Side-chain edits in a minibinder against a bacterial reactive intermediate/imine deaminase

A binder at this site on the bacterial reactive intermediate/imine deaminase must cover a largely helical surface on which hydrophobic side chains lie among carboxylates and amides, bordered by a loop rich in aromatic residues. Burying nonpolar groups is generally favorable, but removing water from their polar neighbors carries a cost unless they find new partners. This balance was examined with a 78-residue minibinder. Nothing was measured experimentally; all structures and binding effects are computational predictions.

Target sequence: MVRKQIRPETGPKSVGPYSMGLLIDNTVYVSGQLPIDATSNLVAEDIVKQTIQTIENMEHILEASGLSLSDVVKTTVYLTDFEDFDKMNQMYAIYFSYPYPARSCIEVSRLPKNAKISIECVAIAREDMEFEEEDDEACEGCCCD

Starting binder sequence: ERIKNVVIIEEKIGDTTFSYFWRIKRPDRIDVTEIKNGKQILYLFEGDKPALVFGGSASDSYITRLKERAIEKVKANQ

The two are predicted to dock like this:
Amino acid sequence: MVRKQIRPETGPKSVGPYSMGLLIDNTVYVSGQLPIDATSNLVAEDIVKQTIQTIENMEHILEASGLSLSDVVKTTVYLTDFEDFDKMNQMYAIYFSYPYPARSCIEVSRLPKNAKISIECVAIAREDMEFEEEDDEACEGCCCD
Amino acid sequence: ERIKNVVIIEEKIGDTTFSYFWRIKRPDRIDVTEIKNGKQILYLFEGDKPALVFGGSASDSYITRLKERAIEKVKANQ
């Protein structure tokens, strides 16, 4: 079973005990993305800009493993205010293609960084993709300086 | 108006608001929303493919004119 953490070279980084993306065999799980830039700052207060940045952060993680948004099969959209749904949906639609991913949209009390939106997804790698298992172990037995 | 990698153009015609969206790297894929009286119809245009319409319906001639208008917005905002 292939198990590999996805670590993009650019963009937001994980700041806790979680993977931004995790590859299990041919399935990629992408953590809930926030509308933050590479310095972890919220990009704007409006839902349109936040939706764009959130989806592009997710796209960036997928691209680090050779996938694209067309490989996404499930999304979960978290909003802090359902009055934002139509504007979120307008932006969402330009990033995904028919047949669209299965989608849940849920209103929540708060998101990290006071974001208005977060999106997580699951993607399926194409059959012609090859992945190798990386050794993430620290140097054992060496005097790590 | 340009927001990072997306162009967004809004226009209001009477009581109807049209919003045109496309990614800079995918100008052949244009989304148009039509909002009237709180109802949203989404039109998805991609190259020569048949248009996809969600949330309502429209005649083929209306859809064709709307696609032509959307393409004009892309050309005007390159």

Each mutant carried one edit to the binder and was compared with the running best, which was initially the starting design.

K25S, in a binder loop, was predicted to be neutral. The lysine had formed salt bridges with target E59 and E63, whereas the short serine made no persistent contact. Exposed ion pairs often contribute little because water solvates the separated charges well, which may have been the case here. The starting design was retained.

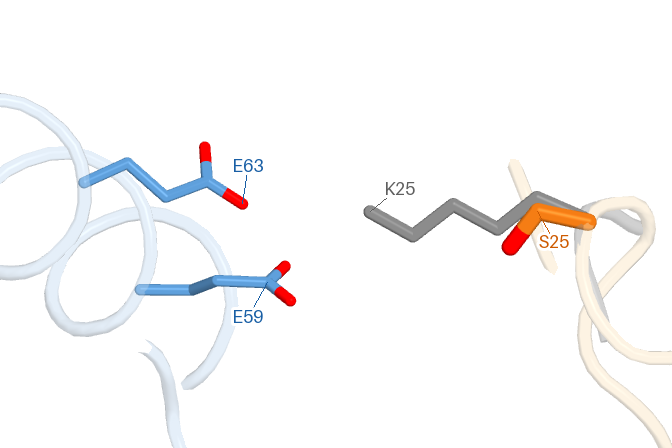
The K25S edit near target E59 and E63, with the old side chain in gray, the new one in orange and target residues in blue. In every panel, a dashed line is a polar contact in that particular model; some don't hold up in repeat predictions, and the text doesn't count them.

With R29T, in strand 3, predicted affinity was essentially unchanged. Arginine had hydrogen-bonded to target S97 and to the backbone of target A93 and F96, while threonine only grazed target I94. Elsewhere, binder K4 replaced binder R23 as the salt-bridge partner of target E56, binder V6 gained contact with target Y95, and binder D31 lost its hydrogen bond to the target I94 backbone. These changes may have offset one another, and the edit was not kept.

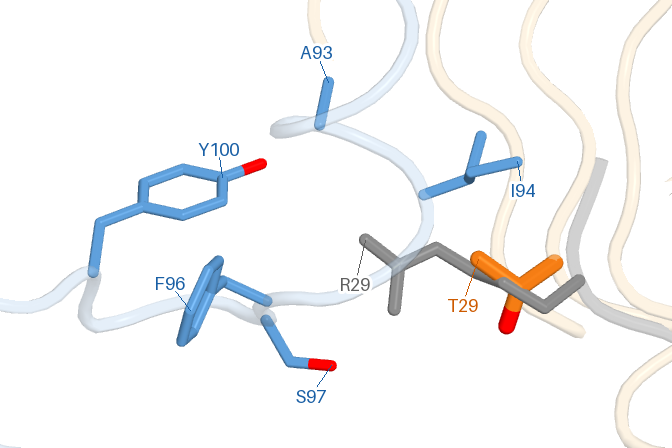
The R29T edit with target A93, I94, F96, S97 and Y100.

F21A, in strand 2, was computed to be favorable and became the running best. Phenylalanine had rested against target Q90, M91 and I94, which alanine scarcely reached. However, binder S19 gained hydrogen bonds to target Q90, including a backbone bond, and binder R29 settled against target S97, although binder D31 lost its bond to the target I94 backbone. The bulky ring may have kept the surrounding sheet from seating well on the helix.

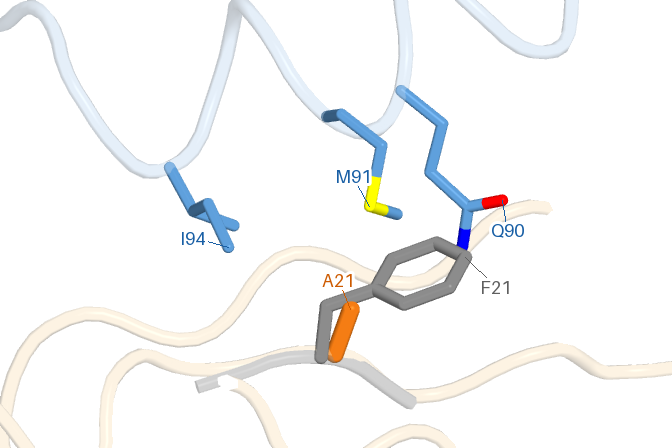
The F21A edit with target Q90, M91 and I94.

Q40N, in strand 4, was neither superior nor inferior by the score. In the running best, glutamine lay against target D86; asparagine, one methylene shorter, hydrogen-bonded to the same residue. Either amide appeared adequate beside this carboxylate, and glutamine was retained.

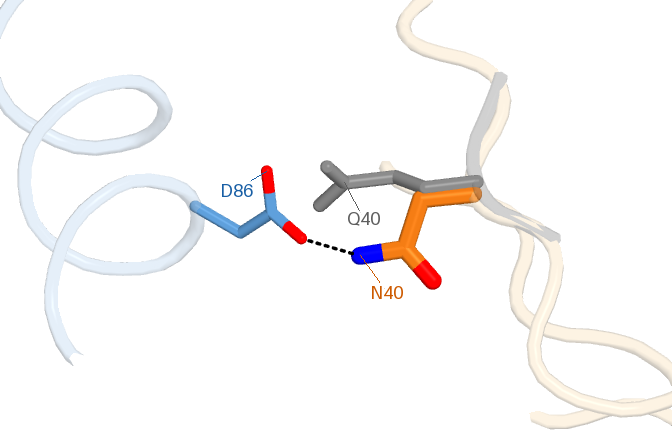
The Q40N edit beside target D86.

The strand 2 edit S19D left predicted affinity about the same and was not carried forward. Serine's hydrogen bonds to target Q90 gave way to a marginal contact, and binder V6, R29 and L44 each lost some packing. In return, binder A21 met target I94 and binder D31 regained its bond to that residue's backbone. The serine bonds thus seemed replaceable.

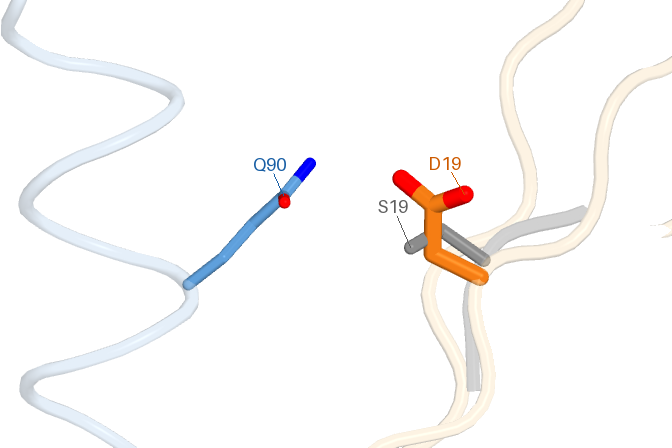
The S19D edit beside target Q90.

R23I, also in strand 2, was predicted to be deleterious. Arginine had served two roles, lying against target I94 and Y95 while forming salt bridges with target E56 and E59. Isoleucine preserved only the packing, and binder N5 also lost its packing against target E56. Hydrophobic contact alone was apparently insufficient where the nonpolar patch meets acidic residues, and arginine stayed.

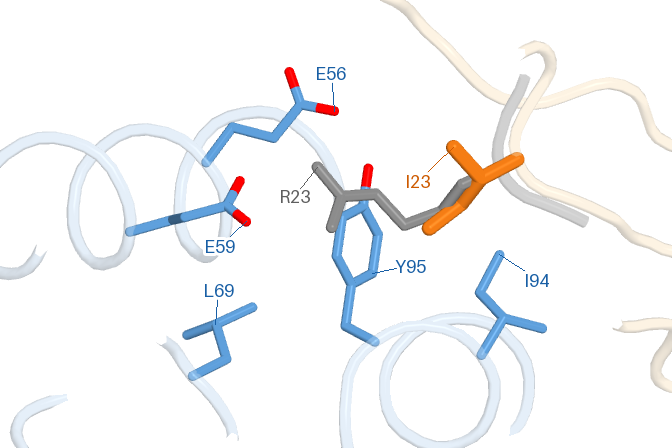
The R23I edit with target E56, E59, L69, I94 and Y95.

W22L, in the same strand, was predicted to destabilize the complex severely and was discarded. Tryptophan had made only glancing contact with target I94, yet the mutant could not be placed reliably on the target. Direct contacts do not explain this result. Because neighboring side chains in a strand point in opposite directions, W22 may have supported the binder's own fold from behind the binding face.

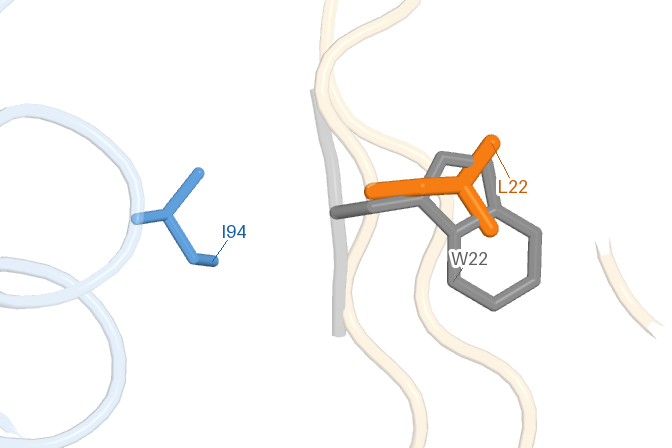
The W22L edit near target I94.

For R23A, predicted affinity was lower, leaving the running best unchanged. Alanine has neither the charge that had paired with target E56 and E59 nor the long chain that had covered target I94 and Y95. No dependable binding geometry emerged, so its contacts were uncertain. Together with R23I, the result suggested that this position benefits from a positive charge on a long side chain.

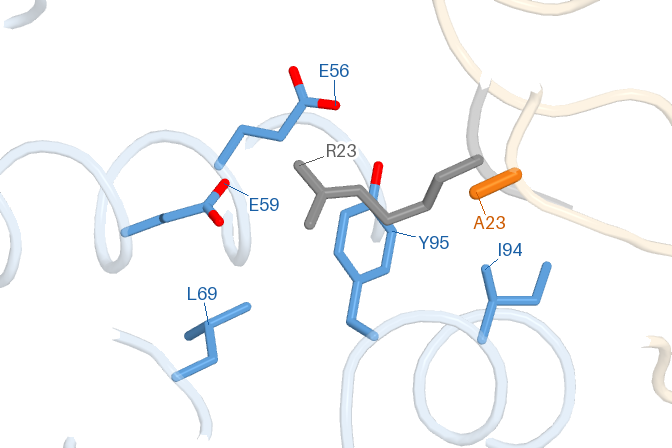
The R23A edit with target E56, E59, L69, I94 and Y95.

V6L, in strand 1, was computed to be unfavorable and was not kept. Valine had fitted against target I52, I94 and Y95, whereas leucine no longer reached the tyrosine. Binder N5 lost its contacts with target E56, and binder S19 its backbone hydrogen bond to target Q90, although binder A21 and D31 gained contacts with target I94. The longer side chain probably shifted the sheet away from a close fit.

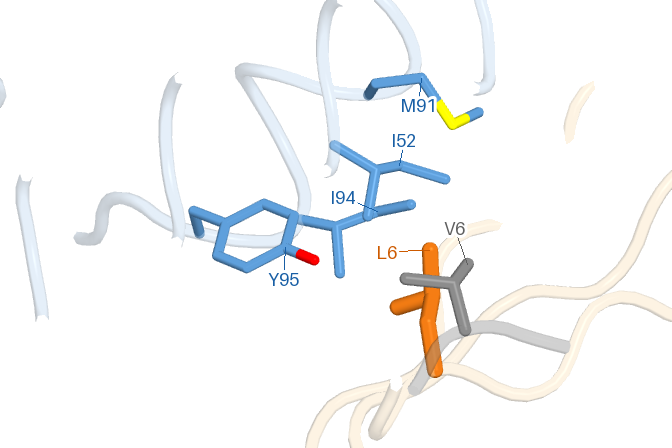
The V6L edit with target I52, M91, I94 and Y95.

S19P was predicted to be strongly deleterious, and serine was retained. The serine had hydrogen-bonded to target Q90, but no reliable complex was obtained with proline. Since S19D had lost those bonds without penalty, their absence was an unlikely explanation. Proline lacks a backbone amide hydrogen and restricts backbone rotation, so it more plausibly distorted strand 2.

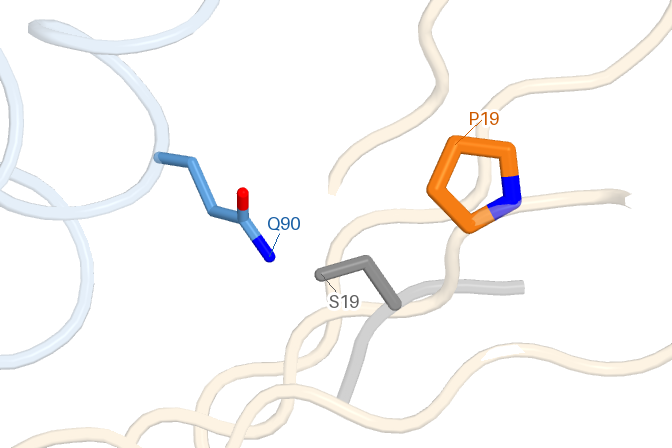
The S19P edit beside target Q90, with the mutant superimposed on the earlier design's pose.

I3L, in the N-terminal loop, had no appreciable effect on predicted affinity. Isoleucine had touched target K49 and I52, and its isomer kept only the contact with K49. The exact shape of this side chain seemed to matter little, and the edit was not adopted.

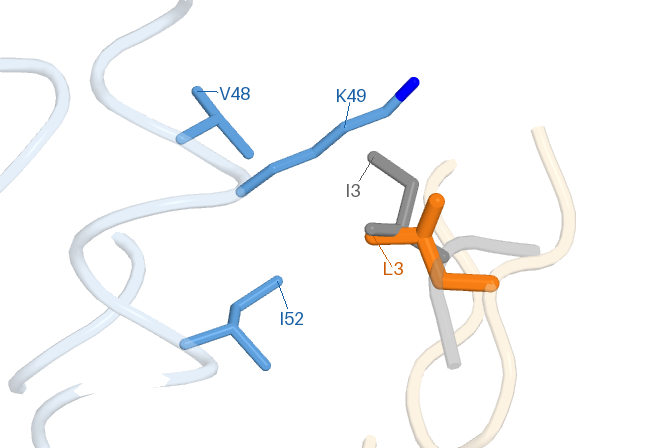
The I3L edit with target V48, K49 and I52.

L52E, in strand 5, was predicted to stabilize the complex and joined F21A in the running best. Leucine had leaned on Y100 in the target loop. Glutamate maintained that contact and added a hydrogen bond to the same residue. Tyrosine offers both a ring and a hydroxyl group, so a side chain with methylenes and a terminal acceptor may complement it better than a pure hydrocarbon.

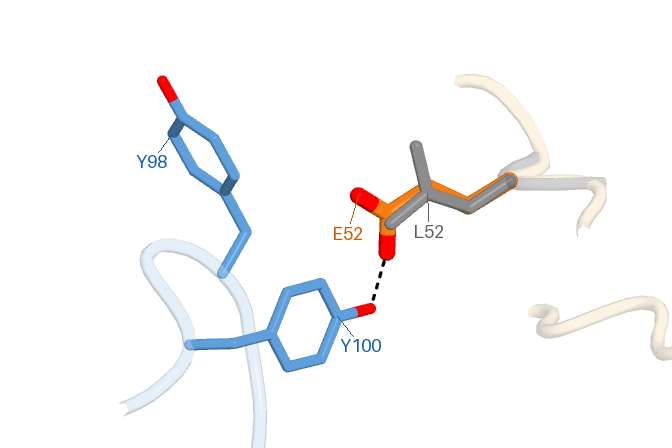
The L52E edit with target Y98 and Y100.

With L44V, in strand 4, predicted affinity was higher, and the edit was carried forward. Leucine had contacted target A93, whereas valine merely brushed target Y100. The gains lay elsewhere: binder R29 hydrogen-bonded to target S97, and binder D31 to the target I94 backbone. Binder N5 lost packing against target E56, and binder K25 its salt bridge with target E59. The smaller, β-branched residue, well suited to a strand, may have let its neighbors settle more favorably.

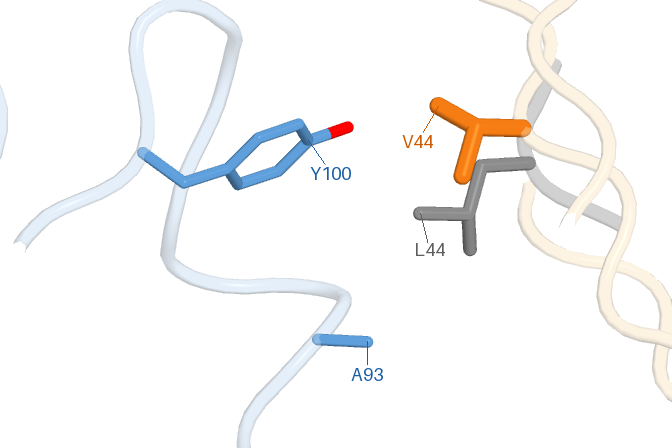
The L44V edit with target A93 and Y100.

V6Y was far inferior by the score and was discarded. In the running best, valine contacted target I52 and I94, but tyrosine retained only I52. Binder I3 came away from target K49 and I52, and binder K4 lost its hydrogen bond to target Q53, while binder D31 gained contact with target A93. Read alongside V6L, this suggested a confined space in which larger side chains increasingly dislodge the binder's N-terminal segment.

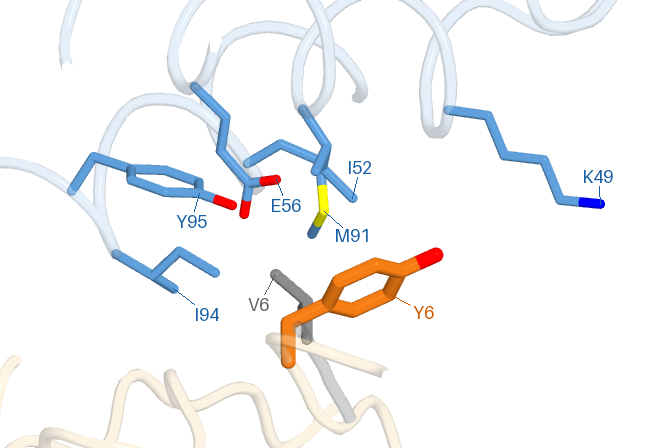
The V6Y edit with target K49, I52, E56, M91, I94 and Y95.

T33S, in strand 3, was predicted to be beneficial and entered the running best. Both side chains lay against target Q90. With the methyl group gone, binder S19 regained its backbone hydrogen bond to that glutamine, and binder R29 moved a hydrogen bond from target S97 to target Y100 while resting against S97. Binder R23 lost its salt bridge with target E56, and binder D31 its bond to the target I94 backbone. Relief of crowding is a possible cause, although these mixed changes do not establish one.

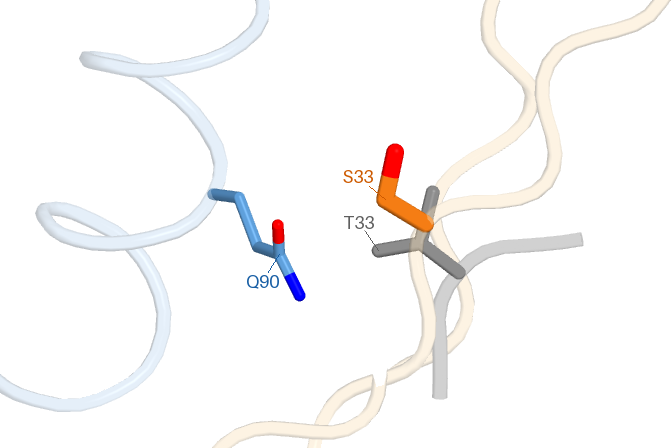
The T33S edit beside target Q90.

I3T was computed to be neutral and was not kept. Threonine sustained neither of isoleucine's contacts with target K49 and I52, and binder K4 lost a salt bridge with target E56. As with I3L, the packing at this position appeared dispensable.

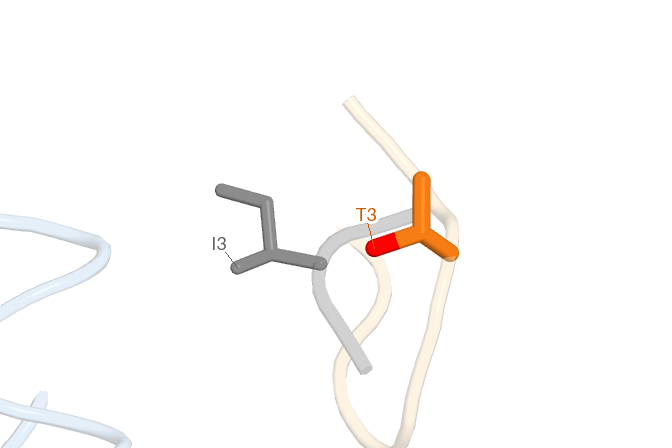
The I3T edit, with the old binder superimposed on the new pose and no target residue near enough to be drawn.

D31V, in strand 3, was superior by the score and was carried forward. Aspartate had hydrogen-bonded to target Q90 and lain against target Q90 and I94. Valine made a backbone hydrogen bond to Q90 and extended the packing to target A93, while binder L42 gained contact with target N89. A nonpolar side chain probably avoided the cost of partly burying a carboxylate against this hydrophobic stretch of helix.

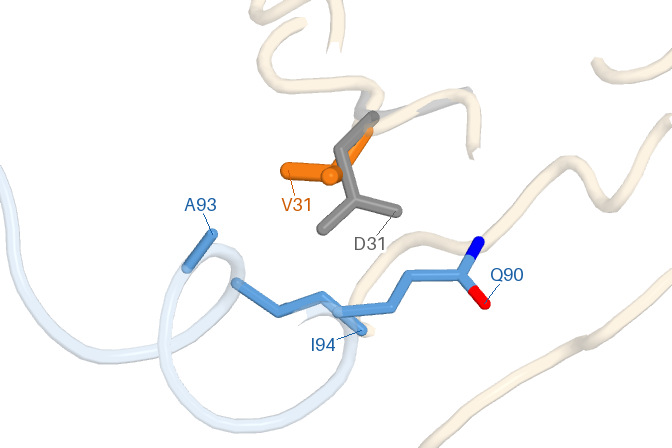
The D31V edit with target Q90, A93 and I94.

For S19T, predicted affinity was about equal to that of the running best, which kept its serine. Threonine preserved the backbone hydrogen bond to target Q90 and replaced the side-chain bond with packing. This agreed with the inference that position 19 depends more on a regular strand backbone than on a particular side-chain interaction.

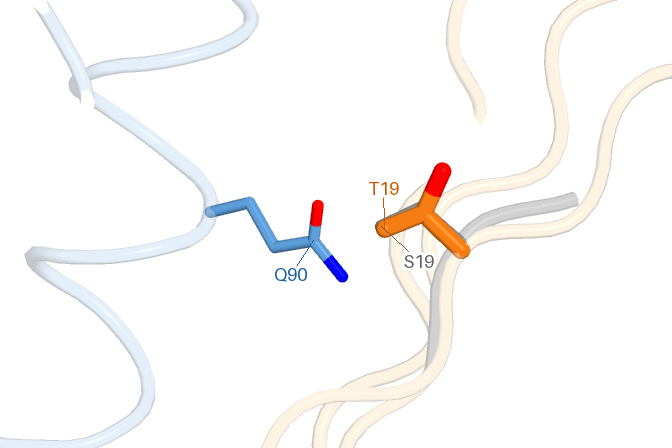
The S19T edit beside target Q90.

V31N was predicted to destabilize the complex, so valine remained. Asparagine kept the backbone hydrogen bond to target Q90 and the contacts with target A93 and I94. It added a hydrogen bond to the A93 backbone but lost valine's packing against Q90. The new bond apparently did not repay the cost of desolvating an amide, consistent with valine's advantage over aspartate.

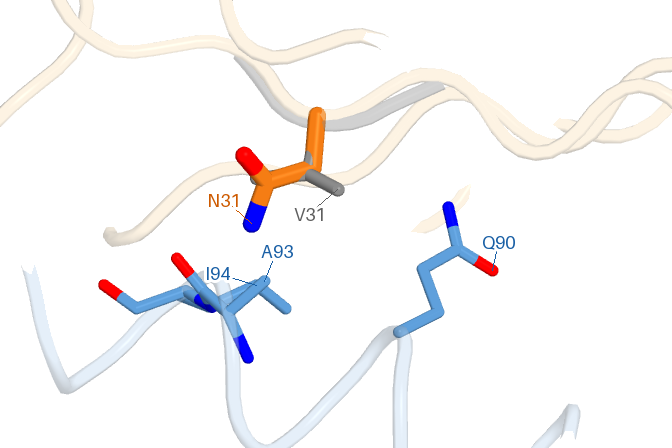
The V31N edit with target Q90, A93 and I94.

The best design overall was F21A/D31V/T33S/L44V/L52E. Its predicted affinity was much higher than that of the starting design, and its interface was modelled with confidence.

Final binder sequence: ERIKNVVIIEEKIGDTTFSYAWRIKRPDRIVVSEIKNGKQILYVFEGDKPAEVFGGSASDSYITRLKERAIEKVKANQ

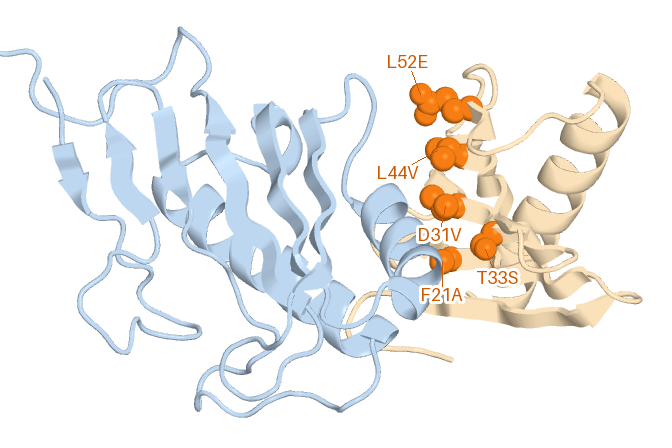
The whole final complex, with the target in pale blue, the binder in pale orange and side chains that differ from the start as orange spheres.

Taken together, the predictions favored compact side chains where the binder's sheet crosses the target helices. Valine at binder position 6 covered target I52, I94 and Y95, and valine at position 31 covered target Q90, A93 and I94. Around them, the smaller residues A21, S33 and V44 were preferred in the binder, probably because they let the sheet seat closely. Long charged side chains were favored where they could combine packing with a polar interaction: binder R23 lay over target I94 and Y95 while pairing with target E59, and binder E52 both touched and hydrogen-bonded to target Y100. Binder positions 3, 25, 29 and 40 tolerated the substitutions tried, and position 19 accepted aspartate or threonine. The predictions argued against enlarging binder residue 6, placing a polar side chain at 31, replacing R23 with a nonpolar residue, introducing proline at 19, or exchanging W22 for leucine, even though that tryptophan hardly met the target.